A minibinder against fructose PTS transporter subunit IIA

The starting design was a 66-residue minibinder that lay against fructose PTS transporter subunit IIA mainly through its first helix and the loop after it.

Target: MDITKILNTNRVILDMQATNKAEAIEELTNLLKKDGAIDCRETFIKDVWQREAEGSTGFENHIAIPHGKSSAVINTTLAIGRTRQDIPWETLDGSSVRCIILFAVRLEDQNTTHIRLLSQVAGALADDDIIEQLLVETSPQKIIDLFSQYAQSDVC

Starting design: MEKNVRLLKRKLSEIKALIYFGPIPVAAMDFEKGLSKNEIEQLEALAEAIEEAAEDIEKILKEAAQ

Predicted starting complex, target first:
């Protein structure tokens, strides 16, 4: 699955009000519910916490990549959010979190598709210029465009 | 070469993410109690993705030696 085909400005929020992990998960879940990507907020949030309990999804460089593999997901997608200030989240490098890439994954997609999306995100996050722009860029479309150079697929 | 370093960093980041941040993190699997069908399928998908990334790393290193 090509990450550029699932990213959409409707699922990008660059001025999140959340001040902690729980609020961030709720705010991004509300965005996905409004978008129609999920059909049950409470079920999805429970499934995100179930994955988080298996090991923190705090990545590096102020980034978190939480996962919701859930029966509530209508369409497998990503939501991208940025908080107004650093929030606490256990990360591999000890940094606090400012940018959150939330995976919303259908149960049917929980293995191969989920792994492919994760690889594409992680590959992009190895680029210092992409990290810098994720933390400062104000255009949702330009946020999405950051990932286009790492997509390897046939056109469409 | 700067391009080769960027590509290596990308592939190594992919492998790290697959191990620590997969759908079921490897650390959460209980190998002593036996793996579920879903855990086996995930490990097979993980192994395939890691093999692909390792092949890419090998190609990048081969190009850098030329």
């Amino acid at each position: 699955m090509d990450i550029t085909k699932i990213l959409n400005t409707n699922r990008v929020i660059l001025d999140m009000q959340a001040t902690n992990k729980a609020e961030a998960i709720e705010e991004l879940t509300n965005l996905l519910k409004k978008d129609g990507a999920i059909d049950c907020r409470e079920t999805f949030i429970k499934d995100v916490w179930q994955r988080e309990a298996e090991g923190s999804t705090g990545f590096e460089n102020h980034i978190a990549i939480p996962h919701g593999k859930s029966s509530a997901v209508i369409n497998t997608t990503l939501a991208i959010g940025r908080t107004r200030q650093d929030i606490p989240w256990e990360t591999l490098d000890g940094s606090s979190v400012r940018c959150i890439i939330l995976f919303a994954v259908r149960l049917e997609d929980q293995n191969t598709t989920h792994i492919r999306l994760l690889s594409q995100v992680a590959g992009a996050l190895a680029d210092d210029d992409i990290i810098e722009q994720l933390l400062v860029e104000t255009s949702p479309q330009k946020i999405i465009d950051l990932f286009s150079q790492y997509a390897q697929s046939d056109v469409c | 070469m700067e391009k080769n370093v960027r590509l290596l960093k990308r592939k190594l980041s992919e492998i790290k993410a697959l191990i620590y941040f997969g759908p079921i993190p490897v650390a959460a699997m209980d190998f002593e109690k036996g793996l579920s069908k879903n855990e086996i399928e995930q490990l097979e998908a993980l192994a395939e993705a890691i093999e692909e990334a390792a092949e890419d790393i090998e190609k990048i290193l081969k190009e850098a030696a030329q």

All structures and effects described here were computed, and none was confirmed by experiment.

Along the binder's first helix, R10, E14, A17 and L18 rested on target G123 and Y150, S119, L118 and I115, respectively. Binder S13 hydrogen-bonded to the backbone of target A122, K16 paired with target E60, and F21 lay against the target loop around F59. The binder's own loop reached target R51, E54 and H114, while its second helix met target Q110 and N111 through N38. Every substitution was made in the binder, and each mutant was compared with its parent, the best design up to then.

The first mutant was A17V/N38M/L46F/A49G. A17 had sat on target L118 and N38 had bonded to Q110 and N111, while L46 and A49 grazed target I115. It was predicted to bind far worse and could not be placed reliably. Crowding by the larger side chains was possible, but no single substitution could be blamed.

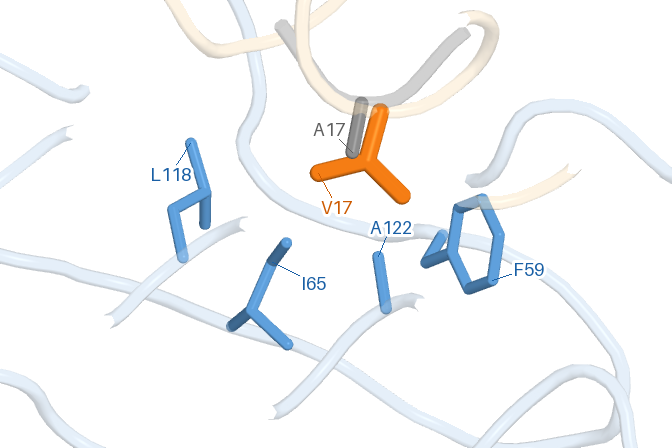
A17V near target F59, I65, L118 and A122, with the old side chain gray, the new one orange and target residues blue. Each close-up shows one of several predicted models, with close polar atoms joined by dashes; the text goes by what most predictions agree on, which may be fewer bonds.

F21R replaced the ring that lay against target T57, G58, F59, I65, L92 and L118. This was predicted to improve binding, and it became the parent. Arginine kept most of that packing and added hydrogen bonds to the target backbone at S56 and G58, while binder K16 settled onto target F59 and L92. A flexible chain may have fitted this partly polar site more easily than a rigid ring.

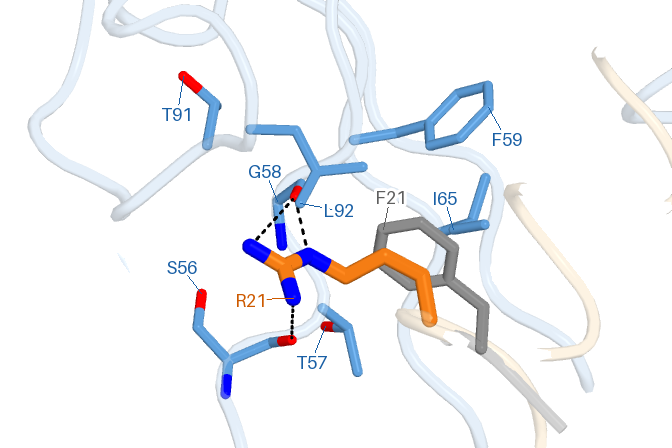
F21R beside target S56, G58, F59 and L92.

K11L changed a first-helix lysine with no lasting target contact. The mutant ranked far lower, and its position on the target became uncertain. The contacts offered no explanation, though a hydrophobic side chain here might have disturbed the binder's own packing.

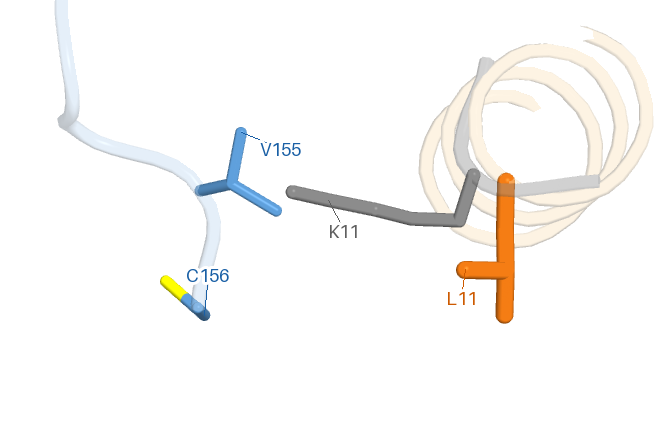
K11L with target V155 and C156.

Next came R10M/L18M/E41D/E52V. In the parent, R10 and E52 formed salt bridges with target D154 and R116, L18 leaned on target I115, and E41 brushed target N111. The set was expected to hurt badly, and no dependable pose emerged. Removing the charges behind those bridges was a plausible cause, inseparable from the other changes.

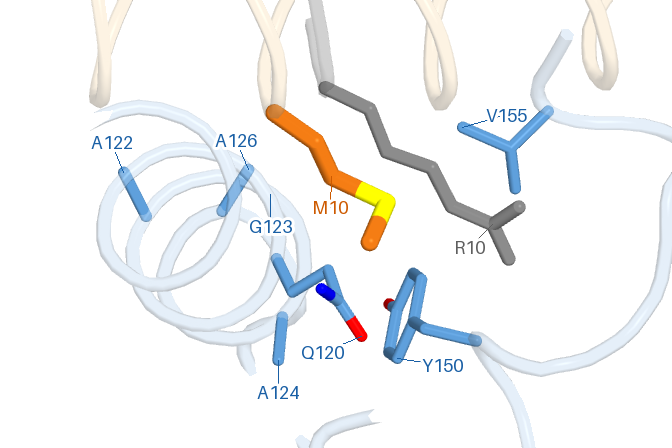
R10M, overlaid on the parent's pose, near target G123 and Y150.

K11I/R21V altered the noncontacting lysine along with the arginine bonded to target S56 and G58. Predicted binding was far worse, with no well-defined placement. Given K11L, suspicion fell on position 11, so this mutant said little about valine at 21.

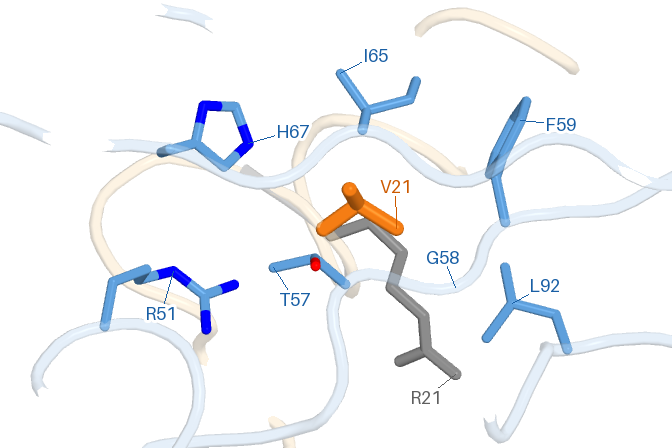
R21V among target T57, F59, I65 and L92.

In R6A/R10H, R6 had no regular partner, whereas R10 lay on target G123 and Y150 and paired with D154. The mutant ranked lower. Histidine preserved the packing but lost the salt bridge, and A6 remained out of contact, suggesting that reach and charge mattered at position 10.

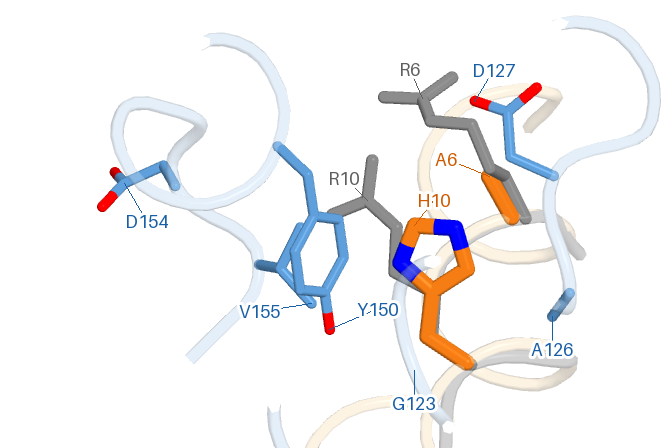
R10H and R6A with target G123, Y150 and D154.

K16H exchanged the lysine that stretched across target F59 and L92 to E60. It was predicted to impair binding severely. Histidine still touched the hydrophobic residues but offered E60 only a hydrogen bond. Because histidine is mostly neutral, the missing charge pair was the likely cost.

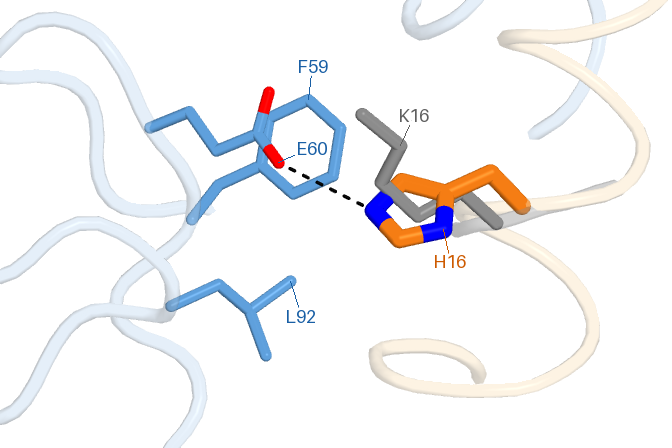
K16H beside target F59, E60 and L92.

L7I/A17F/R21A/E41R changed A17, on target F59 and L118, and R21, against the target's F59 loop, plus the marginal contacts L7 and E41. It ranked far below the parent. F17 reached further, to target I65, A122 and L125, while A21 retained packing only on target F59 and I65. I7 made no stable contact and R41 stayed marginal. Extra bulk at 17 apparently could not offset a nearly emptied site at 21, or was itself a burden.

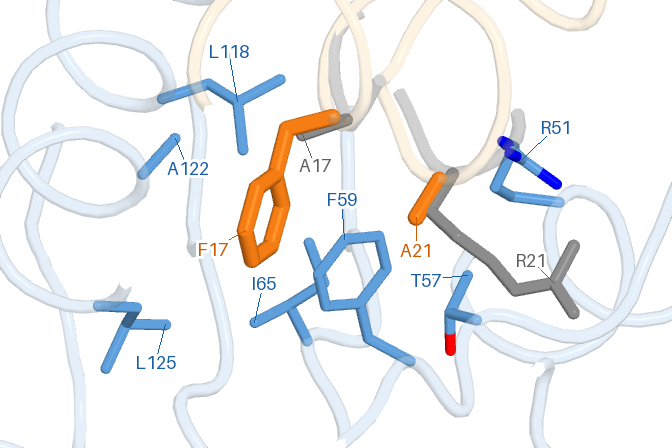
R21A and A17F with target F59, I65, L118 and L125.

S13F/D56R replaced the serine that bonded to target A122 and touched A126, together with a second-helix aspartate lacking a steady partner. The pair was predicted to be very harmful, leaving no reliable binding mode. Phenylalanine cannot make the serine's hydrogen bond and may have been too large so close to the target backbone.

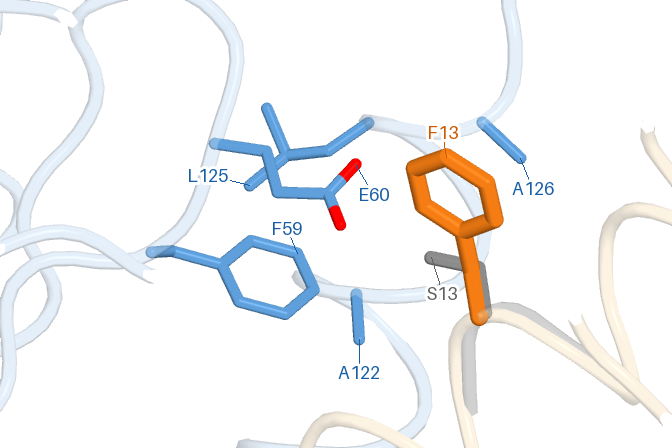
S13F near target A122, L125 and A126.

R21V/A27V removed the arginine's bonds to target S56 and G58 and enlarged a loop alanine that had no consistent contact. This mutant was predicted to bind better and became the parent. V21 nestled against target T57, F59 and L92 and kept the backbone hydrogen bond to H67, while V27 stayed off the target. A compact hydrophobic group seemed sufficient at 21, although the gain could not be assigned to either valine. The result also pointed to K11I as the earlier liability.

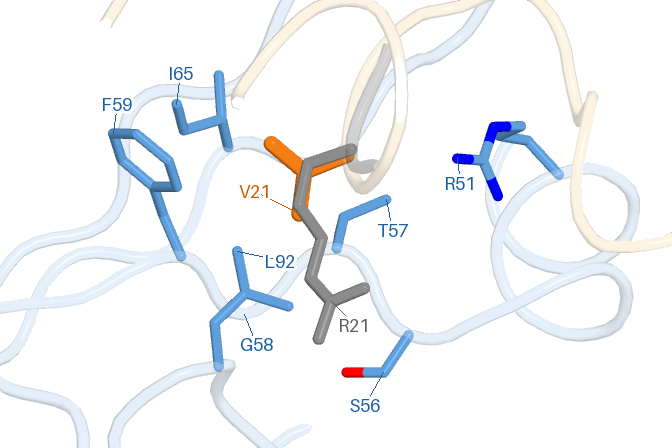
R21V with target S56, T57, F59 and L92.

Q42S shortened a second-helix glutamine that skimmed target K69 and N111. It was expected to hurt. Serine gained a hydrogen bond to N111, but binder V21 lost its hold on target H67 and L92. The local gain may have come with an unfavorable shift elsewhere.

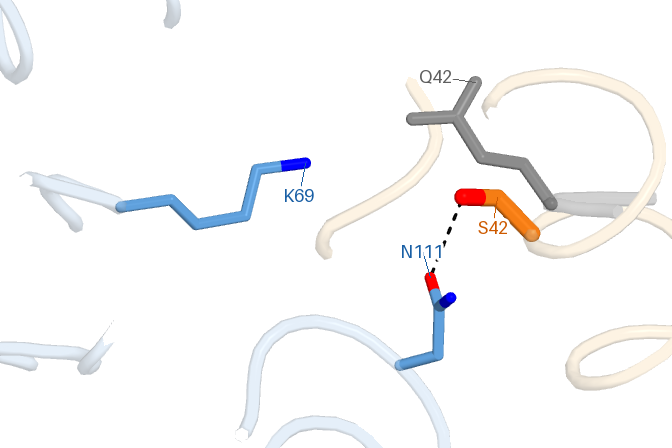
Q42S beside target K69 and N111.

N38D put a charge on a second-helix position that no longer held the target in this parent. It was predicted to be harmless but no help, and was not kept. The aspartate found no partner either, which probably explained the indifference.

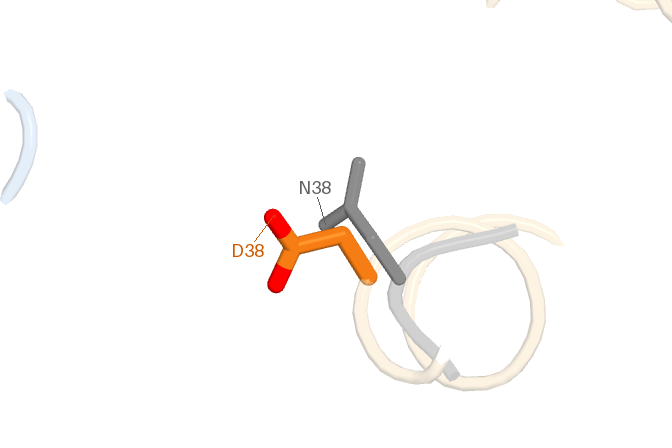
N38D, with no target residue near enough to draw.

K16L returned to the lysine that covered target F59 and L92 and paired with E60. The mutant was predicted to bind worse. Leucine maintained the hydrophobic packing without the salt bridge, which, as with histidine, argued for a positive charge here.

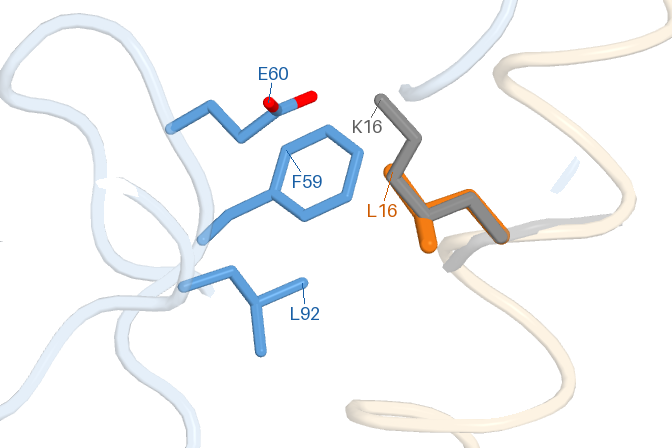
K16L near target F59, E60 and L92.

A45S/E51K changed a second-helix alanine resting on target N111 and a glutamate with no target partner. It ranked about level, so the parent stayed. S45 only brushed target N111, T112 and I115, and K51 made no stable contact, so little seemed to be at stake.

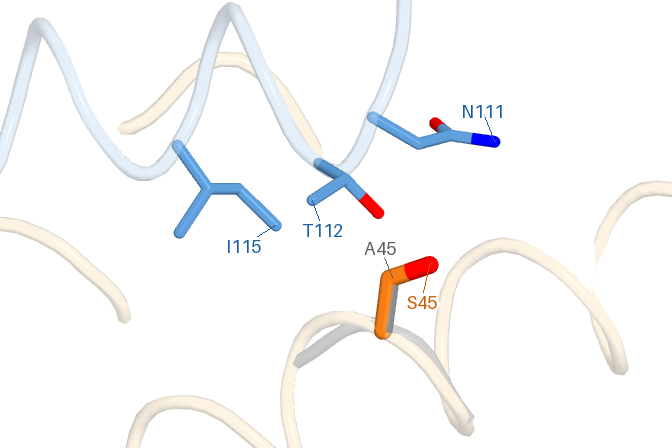
A45S with target N111, T112 and I115.

Q42S/A45S placed serines at two positions that had bordered target N111. Together they were predicted to impair binding. S42 again bonded to N111, and binder V21 again lost target H67 and L92, suggesting the same trade as with Q42S alone.

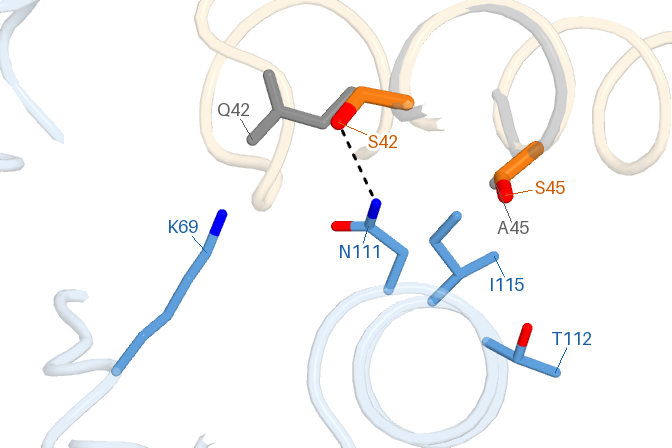
A45S and Q42S near target K69, N111 and I115.

N38D/Q42S/E51K/D56L involved four second-helix residues, of which only Q42 had even grazed the target, at K69 and N111. The combination ranked higher and was carried forward. D38 now packed against target N111 and made a backbone hydrogen bond with it, and S42 bonded to it too. Binder E41 and A45 settled on target T112 and I115. This time V21 kept target H67 and L92 while gaining I65, although binder L18 and I24 let go of target I115. The second helix seemed to have seated more closely without dislodging V21. Neither K51 nor L56 contacted the target steadily, and D56L was never tested alone, so the credit belonged to the set.

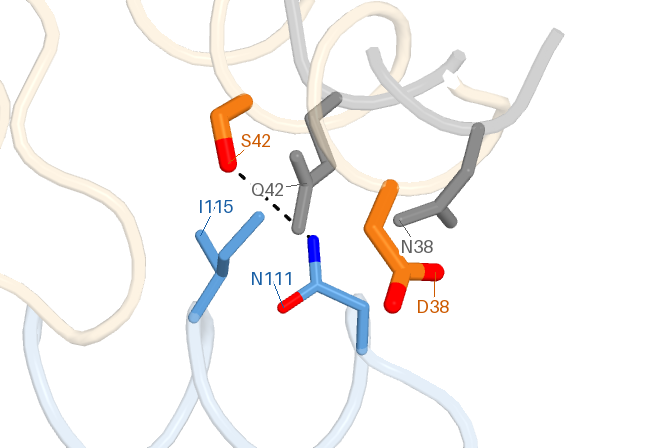
Q42S and N38D near target N111 and I115, with the old binder overlaid on the new pose.

G22N/D38V changed the loop glycine whose backbone bonded to target R51 and the aspartate on target N111. It was predicted to bind far worse. N22 kept the R51 bond and touched target L118, while V38 retained packing on N111 without the hydrogen bond. Binder L18 lost target L118, and V21 lost target I65. A side chain at 22 may have crowded this region, though the change at 38 could also have been responsible.

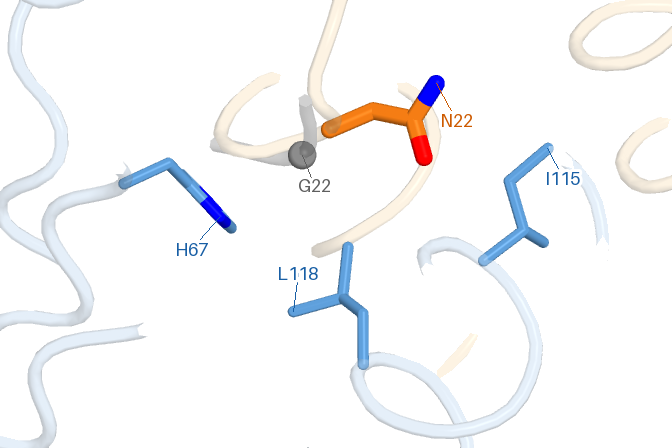
G22N with target H67, I115 and L118.

The best design overall therefore carried F21V/A27V/N38D/Q42S/E51K/D56L and was predicted to bind far better than the starting design.

Final design: MEKNVRLLKRKLSEIKALIYVGPIPVVAMDFEKGLSKDEIESLEALAEAIKEAAELIEKILKEAAQ

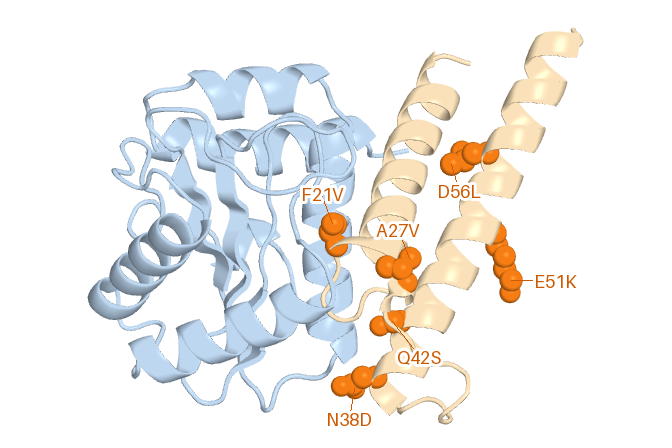
The final complex, with the target pale blue, the binder pale orange and side chains that differ from the start as orange spheres.

Against this target, the predictions favored a first helix with long, positive side chains that both packed and paired: R10 with target D154, and K16 with target E60. Small residues at binder positions 13, 17 and 22 appeared to suit the close approach to target A122, L118 and R51, although these were only changed in combinations. At 21, valine or arginine served against the target's F59, I65 and L92 patch, and an aromatic ring was unnecessary. The second helix did best with D38 and S42 on target N111, but only in a combination that preserved the backbone bond from V21 to target H67. The predictions disfavored removing the charge at 10 or 16, adding bulk at the small positions, and making K11 hydrophobic, even though it had no steady contact with the target.